# Shaping a minibinder for YunG, edit by edit

YunG is a bacterial protein, and the sequence used here may be one domain of it. The site combines a helix rich in charged residues, a short stretch of strand and several loops.

Target sequence: MEKKTIEKGLLEAWSIKSSSKWTAENPARGQCGVTALVIHDHLGGEIAKTTIEGSWHFYNIIDGARQDFTVSQFGSLPDYEDRPSTRDEAIADTNEEQYKSLKEAFQRVFRT

Starting minibinder, 85 residues: MSPEERRRLAEEAYRAAYEIFREFDEKGLSEEELAEAAREFYREYGFDEEDAEEIIEEYPGNPIKIAVFFWMVAYSDVLDMYNSQ

This is the structural model for those sequences.
Amino acid sequence: MEKKTIEKGLLEAWSIKSSSKWTAENPARGQCGVTALVIHDHLGGEIAKTTIEGSWHFYNIIDGARQDFTVSQFGSLPDYEDRPSTRDEAIADTNEEQYKSLKEAFQRVFRT
Amino acid sequence: MSPEERRRLAEEAYRAAYEIFREFDEKGLSEEELAEAAREFYREYGFDEEDAEEIIEEYPGNPIKIAVFFWMVAYSDVLDMYNSQ
Repeated sequence: MEKKTIEKGLLEAWSIKSSSKWTAENPARGQCGVTALVIHDHLGGEIAKTTIEGSWHFYNIIDGARQDFTVSQFGSLPDYEDRPSTRDEAIADTNEEQYKSLKEAFQRVFRT
Repeated sequence: MSPEERRRLAEEAYRAAYEIFREFDEKGLSEEELAEAAREFYREYGFDEEDAEEIIEEYPGNPIKIAVFFWMVAYSDVLDMYNSQ
């Protein structure tokens, strides 16, 4: 699946239901945990984390390459530590309802 | 290019893309102005200008979505530059 196709699908799937910080102008805001989980569901690989201003930021390692689909929420490029993480850590930073919302919305984007 | 030089270039490109978004957010750039800014960004940093056209054409008549999609895709392209080893 092409990266730009994934990015378009995420842009269309992100909503206030997947993050309370969602806005039309910054739809990725607060979406890093749920997005890491949904991308892991579809592409596999590993979940990774780094520290940003005292909090965890979650993203993906796919085919050995860092993929941060929510990097657009930041005003500067993160200093990526690429610490190993898990689905349990990513879900703990969000909740099951927000994750389910993004998961279902993302799947829906790719249905005919 | 060394890893350090690649990182510095990526950080510069990231800031440039962010400034385009800020101009849109602050000044309300028209769809046409945003399209030209996206083309100039892709040209300046050596990305494929055809990709800029794909971003612009995805959401015709919706400058907010164009700007956000540009910002999202541009940052992803910058991150790929940062990750190139």

All structures and effects on binding here are computed, not measured. Each step edits the binder and compares the result with the working design, the best one so far.

## 1. Phe21→Tyr + Tyr82→Leu

What is Phe21→Tyr + Tyr82→Leu likely to do to binding?

Prediction: Likely enhance it, and both edits carry forward.

In binder helix 1, Phe21 rests against target Glu25, while tyrosine, with its added hydroxyl, hydrogen-bonds to that residue's backbone. In helix 4, Leu82 keeps target Leu77 but loses Arg66. Binder Arg7 also picks up target Leu77 and Pro78. Either edit could explain the gain.

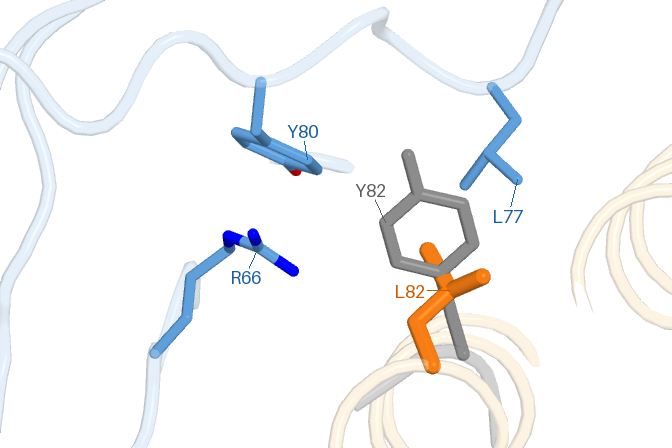
Tyr82→Leu near target Arg66, Leu77 and Tyr80, with the old side chain gray, the new one orange and target residues blue. These views use one predicted model apiece and draw its polar contacts as dashes; the description keeps to bonds found in a majority of the models.

## 2. Glu54→Asp + Met72→Glu

How is Glu54→Asp + Met72→Glu expected to compare with the working design?

Prediction: Binding is likely much impaired, so the pair is dropped.

Asp54, in helix 3, preserves the salt bridge to target Lys4. In helix 4, Met72 nestles against target Glu7, Leu11 and Trp14. Glutamate keeps only Trp14 and adds a hydrogen bond to target Ser72. Putting a charge in this partly greasy spot is the likelier problem.

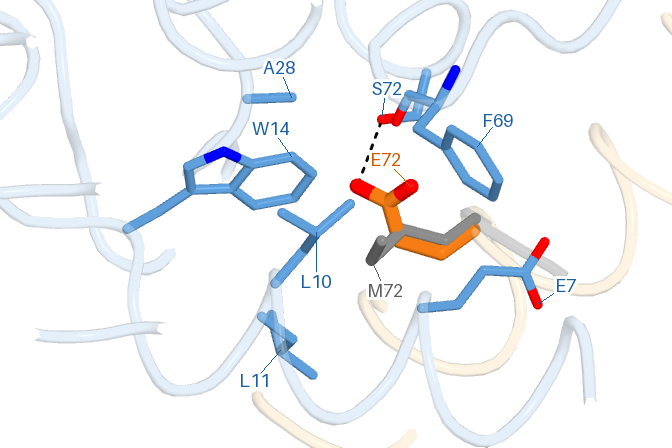
Met72→Glu among target Glu7, Leu11, Trp14 and Ser72.

## 3. Phe69→Val + Asn83→Asp

Does Phe69→Val + Asn83→Asp gain or lose predicted affinity?

Prediction: It loses a great deal, and neither edit stays.

Both positions lie in helix 4. Binder Phe69 spans target Lys4, Glu7, Lys8 and Leu11, but valine reaches only Leu11. Asp83 trades a hydrogen bond with target Arg66's backbone for a salt bridge, and binder Tyr59 loses target Leu11 and Glu12. Thinner coverage of the target helix plausibly outweighs any new charge pairing.

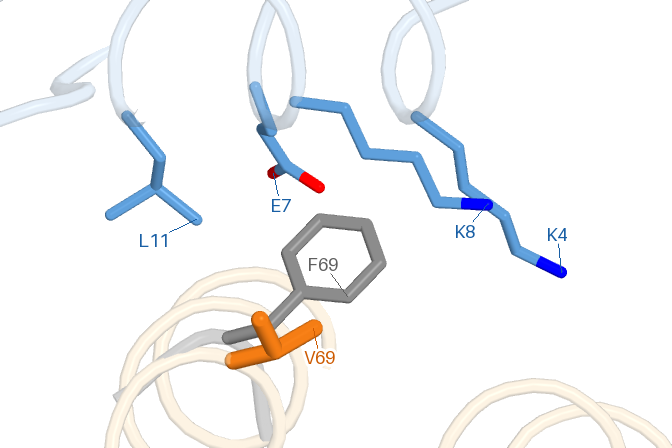
Phe69→Val beside target Lys4, Glu7, Lys8 and Leu11.

## 4. Tyr14→Asn + Lys65→Arg

Does Tyr14→Asn + Lys65→Arg sacrifice modelled binding strength?

Prediction: Yes, severely, so the working design stands.

Tyr14, in helix 1, lies along the target's Gly75 to Pro78 loop and hydrogen-bonds to the backbone of target Val71, Phe74 and Ser76. Lys65, in helix 4, only grazes target Leu11. The variant cannot be placed reliably, so its contacts are unknown, but losing the ring is the natural suspect.

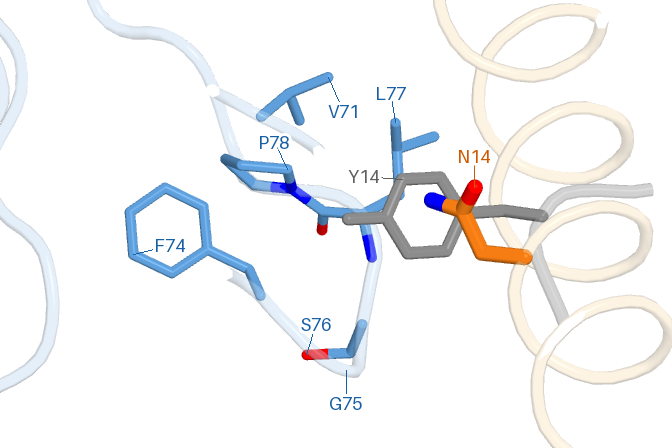
Tyr14→Asn laid onto the earlier design's pose, beside target Val71 and Phe74 through Pro78.

## 5. Glu58→Ser + Tyr59→Met

What should Glu58→Ser + Tyr59→Met do to binding?

Prediction: Likely diminish it sharply, and both are discarded.

Ser58, in helix 3, still touches target Lys8 but loses glutamate's salt bridge. In the adjoining loop, Met59 keeps tyrosine's contacts with target Lys8 and Leu11 without the hydrogen bond to Glu12. Two polar links and a flat ring vanish together, and this step cannot separate their costs.

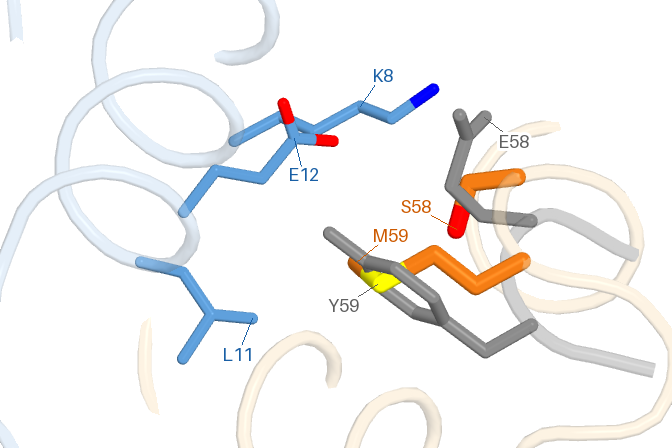
Glu58→Ser + Tyr59→Met facing target Lys8, Leu11 and Glu12.

## 6. Tyr14→Asn + Glu54→Asp

What is the expected outcome of Tyr14→Asn + Glu54→Asp?

Prediction: Binding is likely far poorer than the working design's, so nothing changes.

The edits remove the ring covering the target's Gly75 to Pro78 loop and shorten the acid paired with target Lys4. No trustworthy arrangement of the complex emerges. Asn14 is shared with step 4, which points toward it without isolating it.

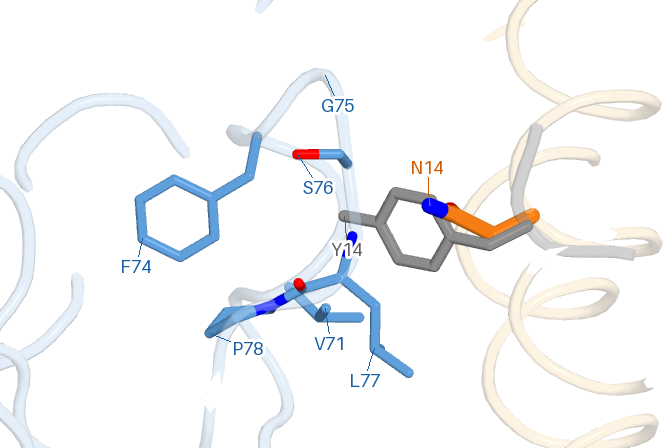
Tyr14→Asn with target Val71 and Phe74 through Pro78.

## 7. Glu58→Ala + Asn83→Gln

Would computed affinity rise or fall with Glu58→Ala + Asn83→Gln?

Prediction: It rises, and this becomes the working design.

Ala58 gives up the salt bridge to target Lys8 and now scarcely reaches it. Gln83 retains the hydrogen bond to target Arg66's backbone and, being one carbon longer, also leans against that residue. The bridge appears dispensable, which shifts suspicion in step 5 toward Met59.

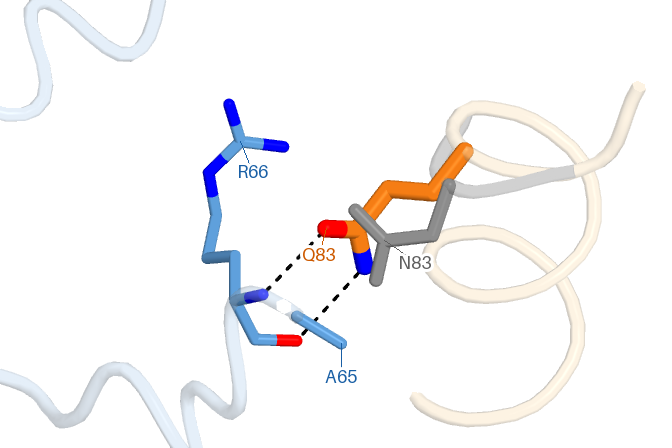
Asn83→Gln next to target Ala65 and Arg66.

## 8. Tyr59→Arg + Val73→His

Is Tyr59→Arg + Val73→His expected to cost binding strength?

Prediction: Yes, a lot, and the pair is set aside.

Arg59 forms a salt bridge with target Glu12 but abandons tyrosine's packing against Lys8 and Leu11. In helix 4, His73 keeps valine's contact with target Lys4 and adds a hydrogen bond to Glu7. The new polar links may be poor compensation for the ring, though the bulkier histidine could also contribute.

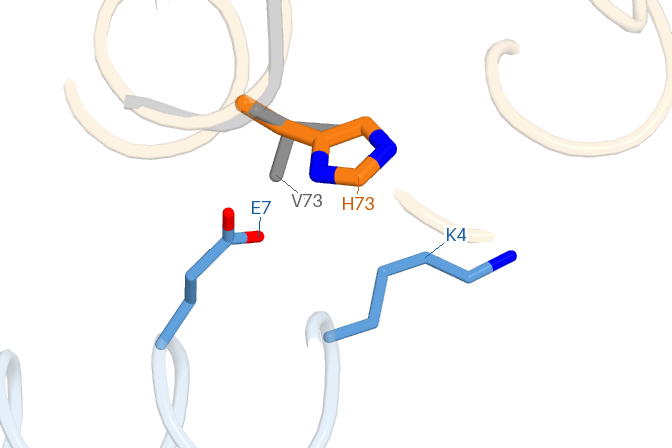
Val73→His beside target Lys4 and Glu7.

## 9. Asp25→Leu

What is Asp25→Leu likely to do to binding?

Prediction: Likely strengthen it, and the edit is kept.

Binder Asp25, in helix 1, sits just within reach of target Glu25, placing two negative charges near each other. Leucine settles against that glutamate, while binder Tyr14 gains packing with target Phe74 and loses its bond to Val71. This lone edit earns the credit, probably through less repulsion and closer packing.

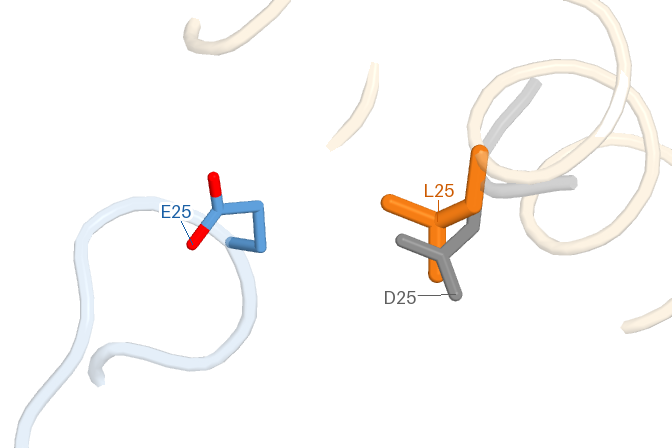
Asp25→Leu opposite target Glu25.

## 10. Arg7→Pro + Phe69→Leu

How should Arg7→Pro + Phe69→Leu fare against the working design?

Prediction: Binding is likely greatly impaired, so neither is adopted.

Arg7, in helix 1, hydrogen-bonds to the backbone of target Leu77 and Pro78. Proline makes no lasting contact and may strain the helix. Leu69 holds target Lys8 and Leu11 but loses the ring's contact with Glu7. Either loss could matter.

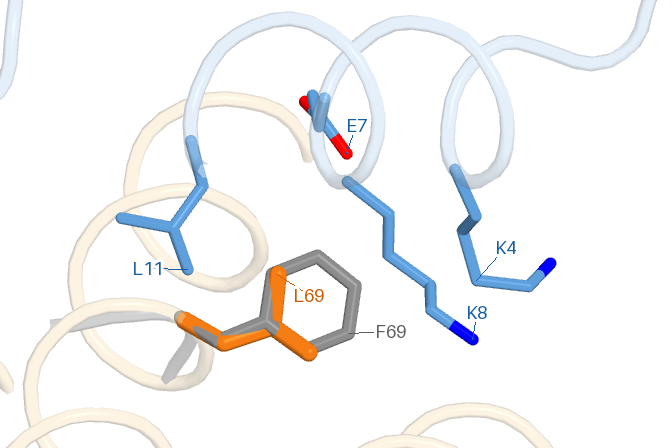
Phe69→Leu against target Lys4, Glu7, Lys8 and Leu11.

## 11. Tyr14→Met + Met72→Lys

Is Tyr14→Met + Met72→Lys predicted to gain or lose affinity?

Prediction: It loses heavily, and the working design stays.

Met14 touches only target Leu77, giving up tyrosine's broad packing and backbone hydrogen bonds. Lys72 gains a salt bridge to target Glu7 and a hydrogen bond to target Phe69's backbone, but loses Leu11. Once more, added polar links do not seem to repay lost packing.

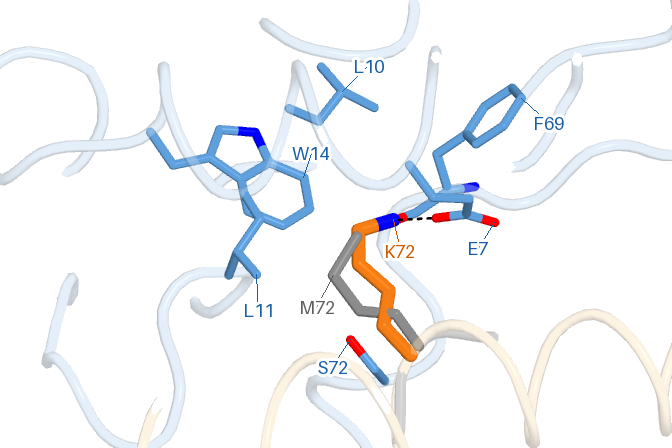
Met72→Lys among target Glu7, Leu11, Trp14, Phe69 and Ser72.

## 12. Leu82→Thr + Gln83→Ala

Does Leu82→Thr + Gln83→Ala give up predicted binding strength?

Prediction: Yes, by a wide margin, so both are rejected.

Near the end of helix 4, Leu82 rests on target Leu77 and Gln83 holds target Arg66. Threonine merely brushes those two residues, and alanine has no stable partner. The smaller side chains probably leave this end of the helix unanchored.

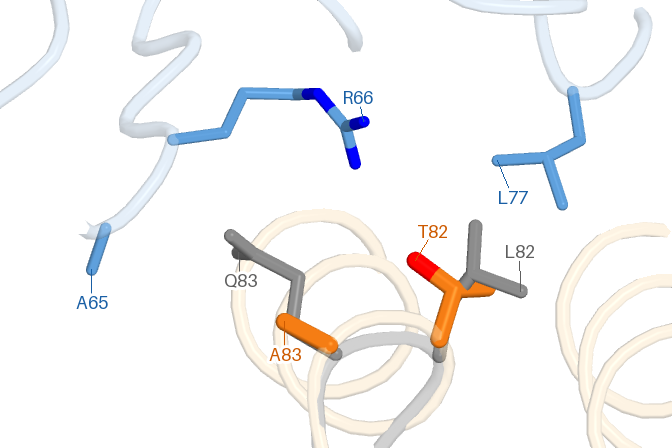
Leu82→Thr + Gln83→Ala near target Ala65, Arg66 and Leu77.

## 13. Ile64→Leu + Trp71→Leu

What effect is Ile64→Leu + Trp71→Leu likely to have on binding?

Prediction: Likely an enhancement, and both join the working design.

In helix 4, Leu64 keeps isoleucine's contact with target Ala24 and adds Glu25. Trp71 lies against target Asn26, Ser72 and Gln73, whereas leucine only skims Ser72. Binder Leu25 also loses target Glu25. With so much contact given up, the interface does not readily explain the gain.

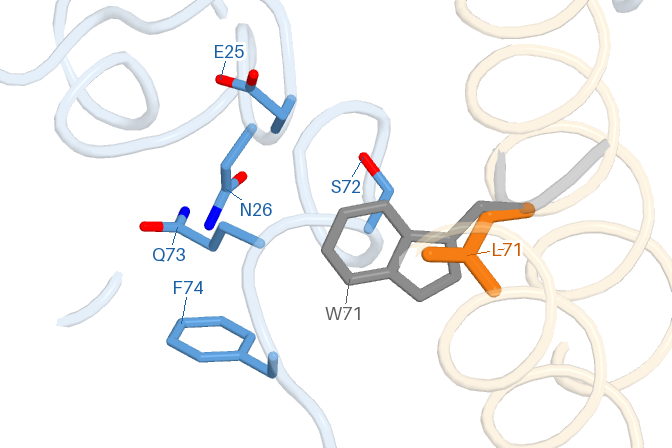
Trp71→Leu near target Asn26, Ser72 and Gln73.

## 14. Tyr59→Phe

What binding outcome is expected for Tyr59→Phe?

Prediction: Likely comparable to the working design, which keeps its tyrosine.

Removing the hydroxyl removes the hydrogen bond to target Glu12, but the ring still covers Lys8 and Leu11 and now touches Glu12. Alongside the methionine and arginine variants, this suggests that aromatic packing is what matters at binder position 59.

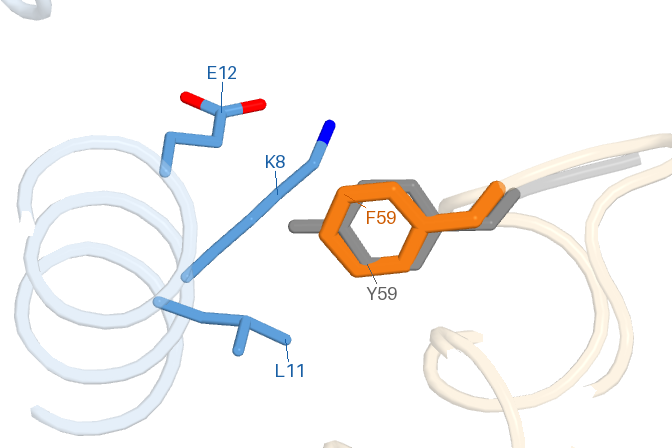
Tyr59→Phe facing target Lys8, Leu11 and Glu12.

## 15. Tyr14→Leu + Ser76→Val

Does modelled affinity go up or down with Tyr14→Leu + Ser76→Val?

Prediction: It goes down, and the edits are left behind.

Leu14 reaches only target Ser76 and Leu77, without tyrosine's backbone hydrogen bonds. In helix 4, the binder's own Ser76 hydrogen-bonds to target Lys3 and Glu7. Valine replaces those bonds with packing against both and against target Phe69. Nonpolar contact seems an inadequate substitute at one or both positions.

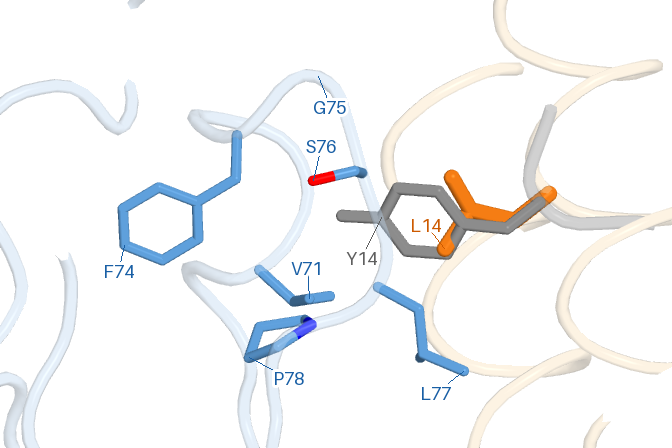
Tyr14→Leu beside target Val71 and Phe74 through Pro78.

## 16. Tyr14→Leu + Phe69→Arg

Does Tyr14→Leu + Phe69→Arg sacrifice computed binding strength?

Prediction: Yes, a great deal, and the working design is unchanged.

Leu14 again touches just target Ser76 and Leu77. Arg69 keeps target Lys8 and Leu11, loses Glu7 and brings a positive charge near that lysine. The drop exceeds step 15's, suggesting that Phe69→Arg is a costlier partner edit than Ser76→Val.

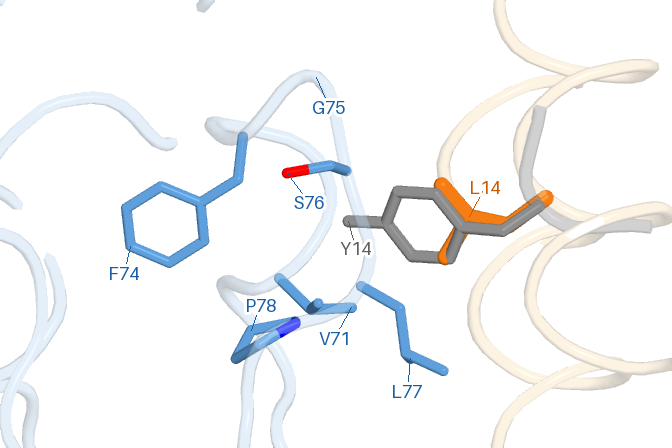
Tyr14→Leu with target Val71, Phe74, Gly75, Ser76, Leu77 and Pro78.

## The resulting design

The best design comes from step 13 and is predicted to bind far better than the start. It carries Phe21→Tyr + Asp25→Leu + Glu58→Ala + Ile64→Leu + Trp71→Leu + Tyr82→Leu + Asn83→Gln.

Final sequence: MSPEERRRLAEEAYRAAYEIYREFLEKGLSEEELAEAAREFYREYGFDEEDAEEIIEAYPGNPLKIAVFFLMVAYSDVLDMLQSQ

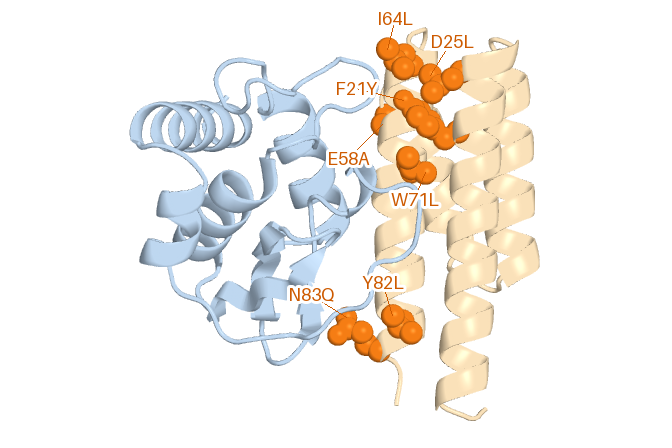
The whole final complex, with the target pale blue, the binder pale orange and side chains that differ from the start as orange spheres.

## What YunG wants from a binder

The predictions favor tyrosine at binder position 14, covering the target's Gly75 to Pro78 loop and bonding to nearby backbone. Around target Leu11, they favor aromatic rings at binder positions 59 and 69 and methionine at 72. Binder Asp51, Glu54 and Asp80 pair with target lysines alongside, and binder Ser76 adds hydrogen bonds.

At the edges, the favored binder has Arg7 and Leu82 on target Leu77, Gln83 on target Arg66, and uncharged Tyr21, Leu25 and Leu64 near target Glu25. It needs neither an acid at position 58 nor tryptophan at 71.

The predictions argue against removing the binder's rings at 14, 59 and 69, placing a charge at 72, putting proline at 7, or trimming 82 and 83 together, even when a new salt bridge is on offer. Most of this evidence comes from paired edits, so the overall pattern is firmer than the verdict on any one residue.